# Fitting a nanobody to a charged surface of MinC

This site on the septum site-determining protein MinC, from Clostridia, poses a problem of mixed chemistry. Its strands and loops set lysine, arginine and acidic residues beside small nonpolar patches, so a binder must cover the greasy parts without leaving buried charges unpartnered. All structures and binding outcomes described here come from computation rather than measurement.

Target sequence: MPHYQETVLLCKNVRSGQKLACRGNIVILGDVNPGAEVVAGGNIVVMGCLRGMAHAGALGDQNAVISAYRLSPTQLRIADHITRPPDNEVVTAKNPELARIREDKVVIEKLKI

Starting nanobody: EVQLVESGGGLVQPGGSLRLSCAASGFTFSDYYMSWVRQAPGKGLEWIGRIILEPLTSYNPSLKSLVTISRDNSKNTLYLQMNSLRAEDTATYYCARVSRDTIAYDYWGQGTTVTVSS

Predicted structure:
């Protein structure tokens, strides 16, 4: 866990060109659109479609996670690890997903609810 | 063309303070994470810290109490404040731009030299 425990709750979409940053966690009740950027020292939870860039654990926390109802980002970054979705027209599962570091890589997992 | 130009180096006594500047041009400065890196004579590169957006700044733990990184996006300038300087802080100090697509630095400045000596 990051040493900061605060969490910012945002009840709106993050639109293209907008950038959010917080030392702690960020919870978004809405979408993160392409061209939007969300950066947190802690975790990022998007209760909507994450289609932009998200960077969790930005201060070095490799245990940080990124979760979304639909995880279709342009780029994910956790601490100093980066991943992009494969070049494809992905038929995305309709289940929530979680990104975390496993064996020095960012991996996407289904989030059981 | 991307340019990064460091300034503010020089001779300083032990215990002193110094503020380095890095003037950026040729790109949208506010879109990029920026870092300071130093190299002591005959040694390898040592990472000092990285700034994303205030308050999001991370530091090499061994230097955290001695340095503060800041940026002024309206002036396209990155800063490094150094305090309580010691002889081992003698080095060439570089600013570097973090690639938006990798963990690597894609552009570096020429460096500015800081000498800590009586």
């Amino acid at each position: 866990m990051p040493h900061y425990q605060e969490t910012v709750l945002l009840c709106k979409n993050v639109r293209s060109g907008q950038k959010l940053a917080c030392r702690g966690n960020i919870v978004i009740l809405g979408d993160v659109n392409p061209g939007a950027e969300v950066v947190a020292g802690g975790n990022i939870v998007v209760m909507g479609c994450l289609r932009g860039m998200a960077h969790a654990g930005a201060l070095g926390d490799q245990n940080a996670v990124i979760s979304a109802y639909r995880l279709s980002p342009t780029q994910l970054r956790i601490a100093d690890h980066i991943t992009r979705p494969p070049d494809n027209e992905v038929v995305t599962a309709k289940n929530p997903e979680l990104a975390r570091i496993r064996e020095d890589k960012v991996v996407i997992e289904k989030l059981k609810i | 063309e991307v340019q990064l130009v460091e300034s503010g180096g020089g001779l300083v006594q032990p215990g002193g303070s110094l503020r380095l500047s890095c003037a950026a041009s040729g790109f949208t400065f506010s879109d990029y994470y920026m870092s300071w890196v130093r190299q002591a004579p005959g040694k390898g590169l040592e990472w000092i810290g990285r700034i994303i957006l205030e308050p999001l700044t991370s530091y090499n733990p061994s230097l955290k109490s001695l340095v503060t990184i800041s940026r002024d996006n309206s002036k396209n300038t990155l800063y490094l404040q150094m305090n309580s300087l010691r002889a081992e802080d003698t080095a060439t100090y570089y600013c570097a731009r973090v690639s938006r697509d990798t963990i690597a630095y894609d552009y570096w400045g020429q460096g500015t030299t800081v000498t800590v000596s009586s």

Numbering runs sequentially along each chain and follows no antibody scheme. Each variant is built on, and compared with, the working design, meaning the best so far. Substitutions are always in the binder.

## The binding loops near MinC's Arg77 and Lys19

Val98, in CDR3, only grazes the target's Arg77. Does Val98→Phe help or harm binding?

Prediction: It harms binding. The variant has no reliable modelled pose, perhaps because a phenyl ring crowds the base of the loop. Val98 stays.

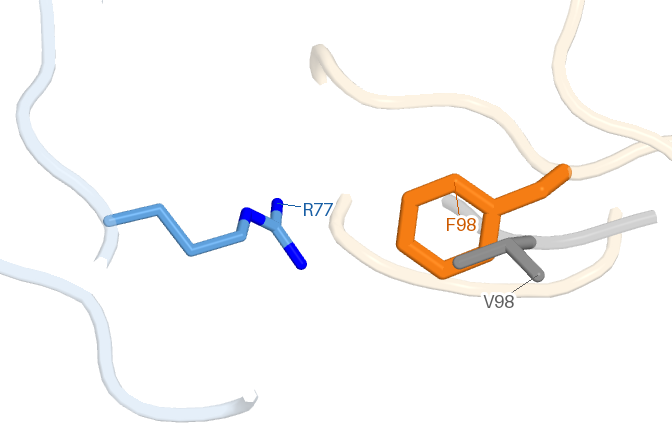
Val98→Phe beside MinC's Arg77, with the old side chain gray, the new one orange and the target blue. These views use one predicted model apiece and draw its polar contacts as dashes; only those that persist from model to model count as bonds in the text.

Leu53, in CDR2, rests against the target's Ala21. Does Leu53→Tyr disrupt association with MinC?

Prediction: No, association is promoted. Tyrosine lies against MinC's Lys19 and Val39 and hydrogen-bonds to Glu37. It probably suits this mixed patch because its ring covers nonpolar atoms while its hydroxyl partners the carboxylate. Tyr53 enters the working design.

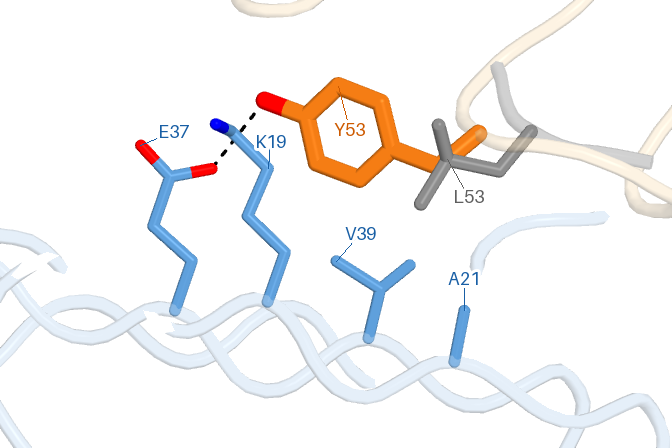
Leu53→Tyr with MinC's Lys19, Ala21, Glu37 and Val39.

Asp31, in CDR1, forms a salt bridge with the target's Lys19. Does Asp31→Tyr make the binder stickier?

Prediction: No, less sticky. The ring still touches Lys19, but that contact apparently cannot make up for the lost pairing of opposite charges. Asp31 is kept.

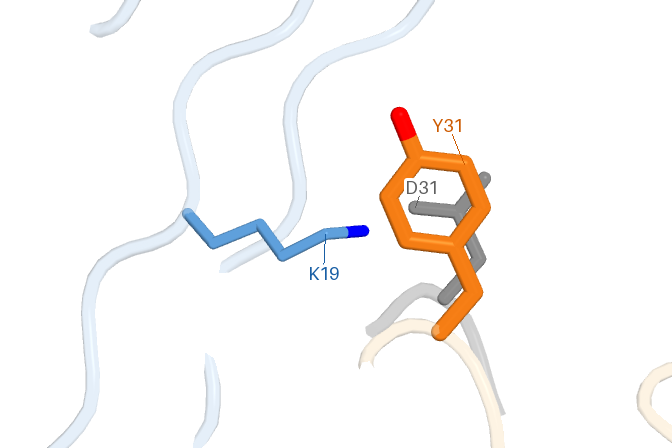
Asp31→Tyr beside MinC's Lys19.

## The strand face and the Leu59 loop

Tyr33, in CDR1, leans on and hydrogen-bonds to the target's His55, while the binder's Tyr53 meets Lys19, Glu37 and Val39. Do Tyr33→Asp and Tyr53→Gly together help or harm binding?

Prediction: They harm it greatly. No dependable complex emerges, and both tyrosines stay. Losing two rings and their hydrogen bonds is the likely cause, though this variant cannot apportion the damage.

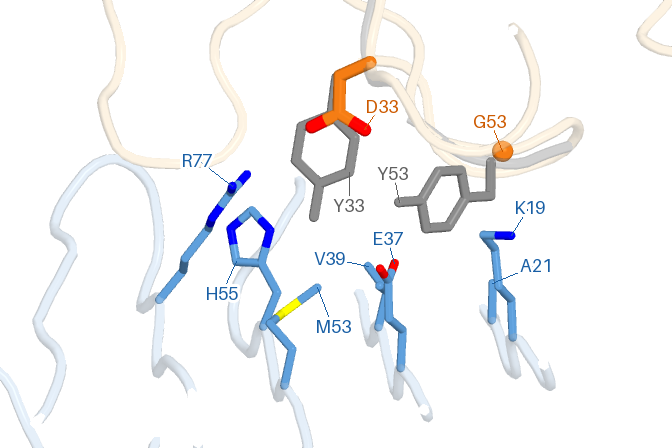
Tyr33→Asp and Tyr53→Gly laid onto the working design's pose, with MinC's Lys19, Glu37, Val39 and His55.

Tyr53 offers its hydroxyl to the target's Glu37 and its ring to Lys19 and Val39. Does Tyr53→Arg disrupt association?

Prediction: Yes, severely. The binder's placement becomes uncertain, so Tyr53 remains. Arginine could in principle pair with Glu37, but it may be repelled by the neighbouring Lys19.

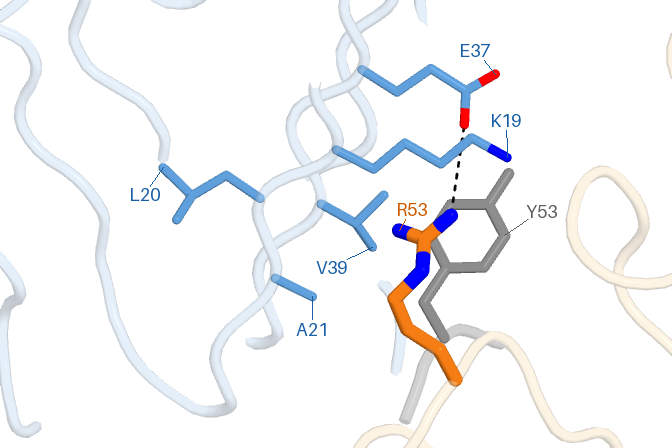
Tyr53→Arg with MinC's Lys19, Ala21, Glu37 and Val39.

Ser58, in CDR2, touches the target's Leu59. Does Ser58→Gln make the binder stickier?

Prediction: No, about equally sticky. Glutamine touches the same leucine, suggesting that a longer polar side chain fits but adds little alone. The working design is unchanged.

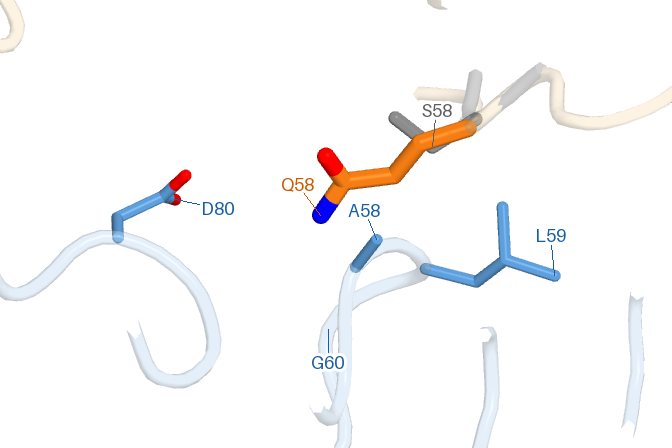
Ser58→Gln with MinC's Ala58, Leu59, Gly60 and Asp80.

Tyr33 engages the target's His55 through both packing and a hydrogen bond. Does Tyr33→Asn help or harm binding?

Prediction: It does great harm. The model finds no convincing arrangement, and Tyr33 is retained. Asparagine can form hydrogen bonds, but probably lacks the reach and broad face needed here.

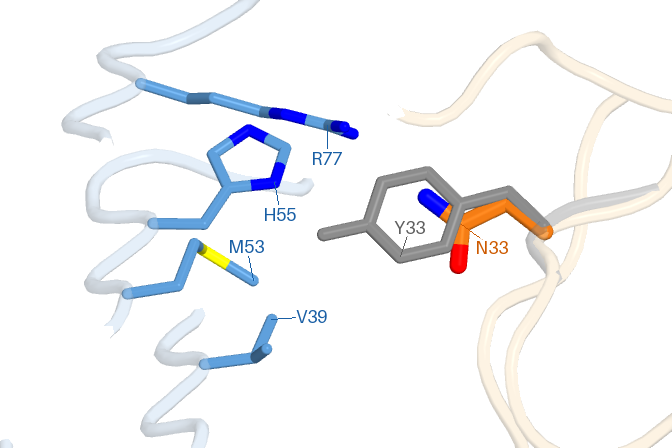
Tyr33→Asn laid onto the working design's pose, with MinC's Val39, Met53, His55 and Arg77.

Thr57, in CDR2, makes only glancing contact with the target's Leu59. Does Thr57→Trp disrupt association?

Prediction: Yes, association is badly disrupted. No trustworthy pose results, and Thr57 stays. So slight a contact does not explain the loss, although the bulky indole might distort CDR2.

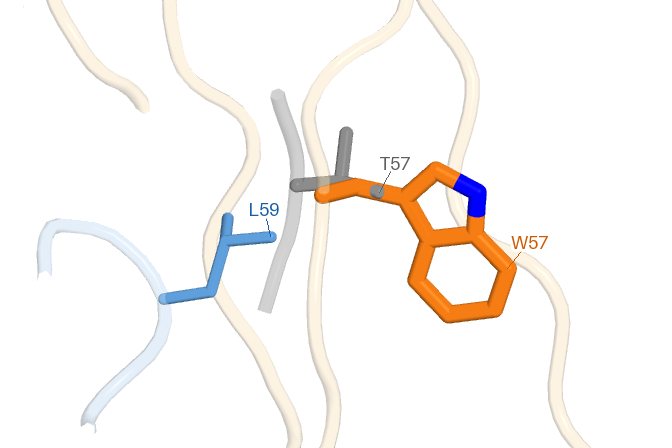
Thr57→Trp beside MinC's Leu59.

## The charges at MinC's Arg84 and Glu37

In the working design, Asp101 of CDR3 forms a salt bridge with the target's Arg84. Does Asp101→Trp make the binder stickier?

Prediction: No, far less sticky. The complex is no longer well defined. Tryptophan removes the negative charge and adds bulk, either of which could be responsible. Asp101 is kept.

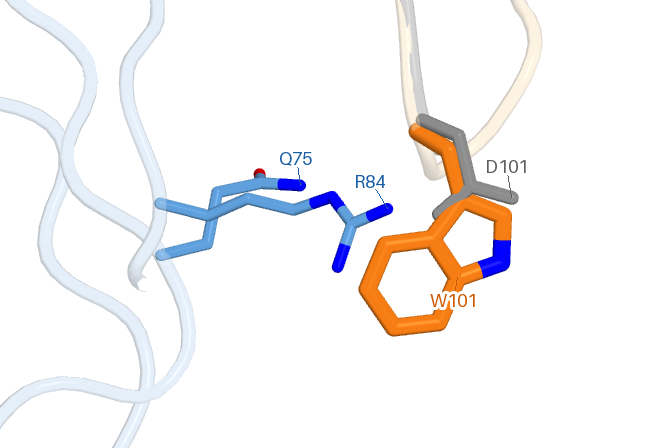
Asp101→Trp with MinC's Gln75 and Arg84.

Tyr53 spans the target's Lys19, Val39 and Glu37. Does Tyr53→Asp help or harm binding?

Prediction: It harms binding severely. No clear binding mode is found, and tyrosine stays. Aspartate might attract Lys19, but it would cover little of Val39 and probably brings a like charge near Glu37.

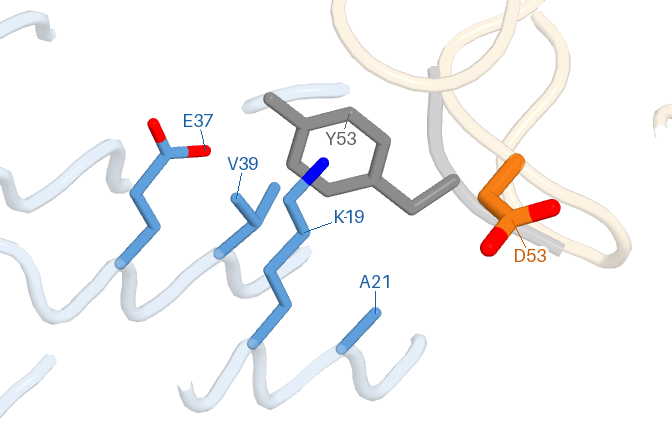
Tyr53→Asp with MinC's Lys19, Ala21, Glu37 and Val39.

Arg100, in CDR3, forms a salt bridge with the target's Glu37, while its backbone hydrogen-bonds to Gln75 and Arg77. Does Arg100→Ser disrupt association?

Prediction: Yes, strongly. The variant cannot be placed with confidence, so Arg100 remains. Serine has the same backbone groups, which suggests that the long, positive side chain is what matters, perhaps also by positioning the loop.

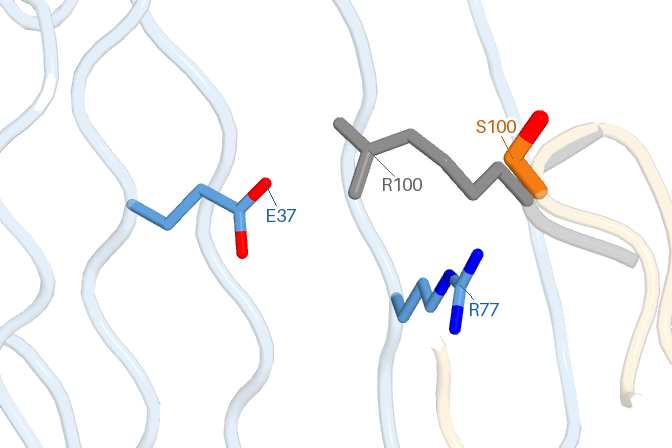
Arg100→Ser with MinC's Glu37 and Arg77.

Tyr53 lies across the target's Lys19 and Val39, with a hydrogen bond to Glu37. Does Tyr53→Trp make the binder stickier?

Prediction: No, much less sticky. The pose becomes doubtful, and Tyr53 is retained. Aromatic character alone seems insufficient: the indole is wider, and its hydrogen-bond donor sits differently from tyrosine's hydroxyl.

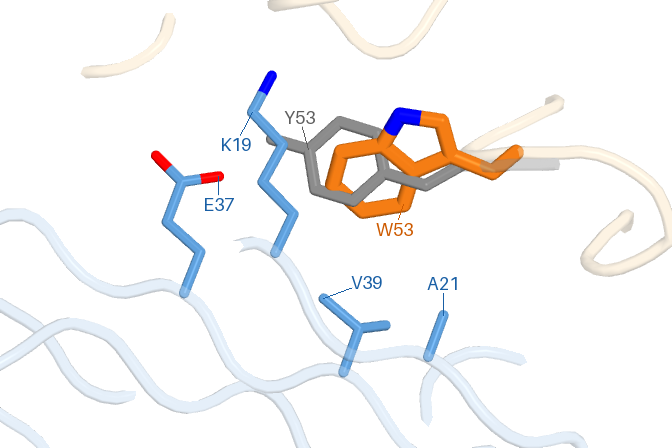
Tyr53→Trp with MinC's Lys19, Ala21, Glu37 and Val39.

## From MinC's His55 to the Asp80 loop

Tyr33 presents its ring and a hydrogen bond to the target's His55. Does Tyr33→Asp alone help or harm binding?

Prediction: It harms binding greatly. There is no reliable pose even with Tyr53 present, so Tyr33 stays. Neutral asparagine also fares badly, which points to the missing tyrosine more than the added charge.

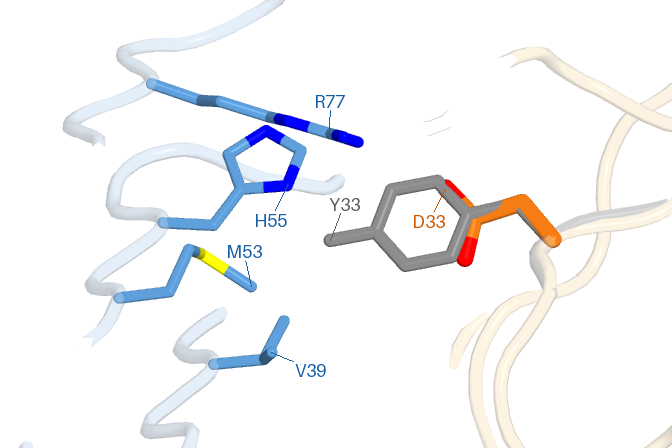
Tyr33→Asp laid onto the working design's pose, with MinC's Val39, Met53, His55 and Arg77.

Arg50, in CDR2, forms a salt bridge with the target's Asp80 and hydrogen-bonds to the backbone of its Ala58. The binder's Ser58 touches MinC's Leu59. Do Arg50→Lys and Ser58→Phe together disrupt association?

Prediction: Yes, severely. No credible complex is modelled, and neither substitution is kept. Lysine preserves the charge but may not reach both of arginine's partners, while phenylalanine may crowd the Leu59 loop. The two effects cannot be separated here.

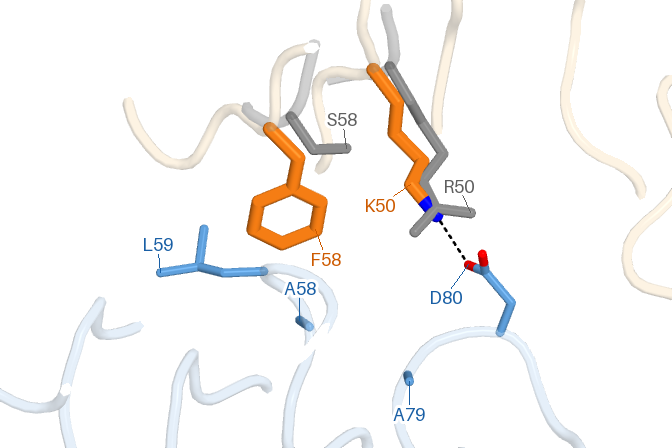
Arg50→Lys and Ser58→Phe with MinC's Ala58, Leu59, Ala79 and Asp80.

Ile103, in CDR3, rests against the target's Asp80, and the binder's Ser58 against Leu59. Do Ser58→Gln and Ile103→Leu together make the binder stickier?

Prediction: Yes, much stickier. Leu103 reaches MinC's Arg77 and Ile82 as well as Asp80. Gln58 still touches Leu59 and adds a hydrogen bond to its backbone, while the binder's Tyr33 gains one to Arg77.

Because Ser58→Gln alone changes little, the gain probably depends on Leu103, by itself or in concert with glutamine. Leucine branches farther from the backbone than isoleucine, which may let it settle against Ile82 and the hydrocarbon stem of Arg77. Both substitutions enter the working design.

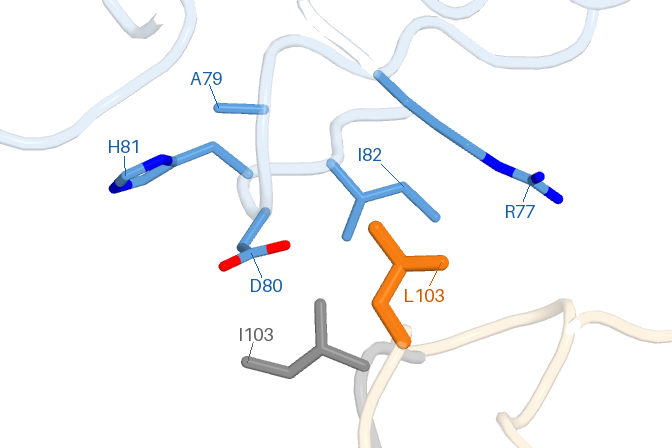
Ile103→Leu with MinC's Arg77, Asp80 and Ile82.

## CDR2 over MinC's Ala58 and Val39

Ile52, in CDR2, sits against the target's Ala58. Does Ile52→Met help or harm binding?

Prediction: It helps. Methionine touches the same alanine, and the binder's Tyr53 now presses against Glu37 as well as hydrogen-bonding to it. The flexible, unbranched chain may let its neighbour settle more closely. Met52 is carried forward.

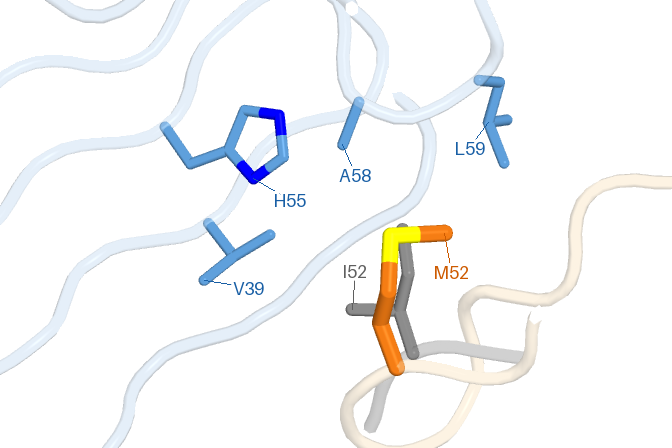
Ile52→Met with MinC's Val39, His55, Ala58 and Leu59.

Tyr53 now lies against the target's Lys19, Glu37 and Val39, keeping its hydrogen bond to Glu37. Does Tyr53→Leu disrupt association?

Prediction: Yes, association is greatly disrupted. Restoring the starting residue leaves no dependable pose, probably because leucine is shorter and offers the carboxylate no donor. Tyr53 stays.

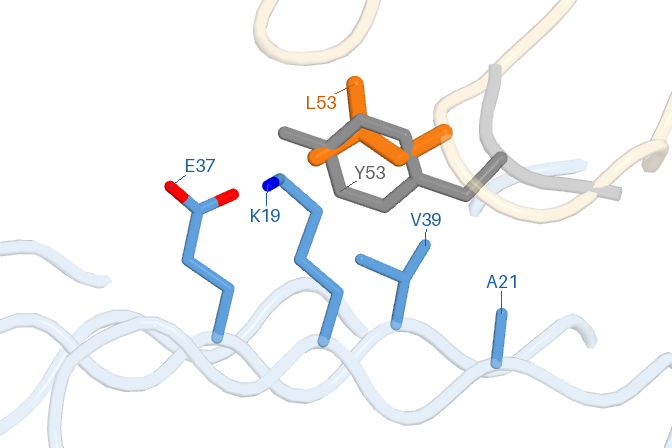
Tyr53→Leu laid onto the working design's pose, with MinC's Lys19, Ala21, Glu37 and Val39.

## The whole interface

The best design carries Ile52→Met, Leu53→Tyr, Ser58→Gln and Ile103→Leu. It is predicted to bind far better than the start, through a confidently modelled interface.

Final sequence: EVQLVESGGGLVQPGGSLRLSCAASGFTFSDYYMSWVRQAPGKGLEWIGRIMYEPLTQYNPSLKSLVTISRDNSKNTLYLQMNSLRAEDTATYYCARVSRDTLAYDYWGQGTTVTVSS

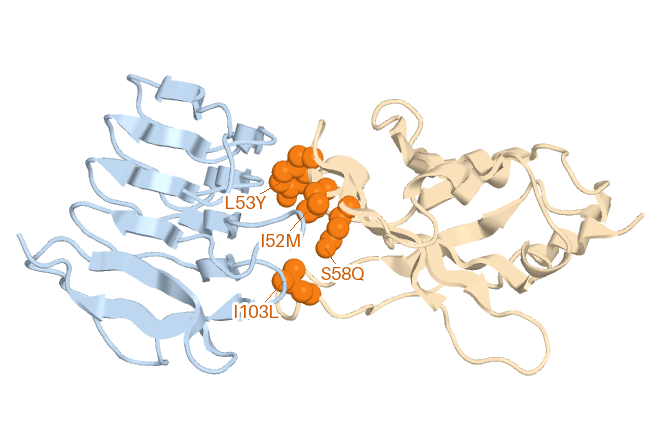
The final complex, with MinC pale blue, the binder pale orange and the side chains that differ from the start as orange spheres.

The predictions favor tyrosines at binder positions 33 and 53, where a ring and a hydroxyl can serve nonpolar and polar partners together. Tyr33 meets MinC's His55 and Arg77, and Tyr53 meets Lys19, Glu37 and Val39. Every replacement tried for either is predicted to weaken binding sharply.

They also favor complementary charges, with the binder's Asp31 facing Lys19 and its Arg100 facing Glu37. The binder's Arg50 pairs with Asp80, although it is never changed alone. Aspartate is preferred to tryptophan at 101, even though its link to MinC's Arg84 in the final model is a backbone hydrogen bond.

Nonpolar contacts appear to reward shape over size. Methionine at 52 suits the target's Ala58, and leucine at 103 suits the patch around Ile82. The binder's Pro55 and Leu56, never varied, cover the area around MinC's Ala21 and Arg23. Position 58 accepts serine or glutamine, and glutamine's hydrogen bond does not persist in the final model.

The predictions argue against removing either tyrosine, giving up paired charges, or putting large aromatic rings at positions 57 and 98, where slight contact with the target is no guarantee of spare room.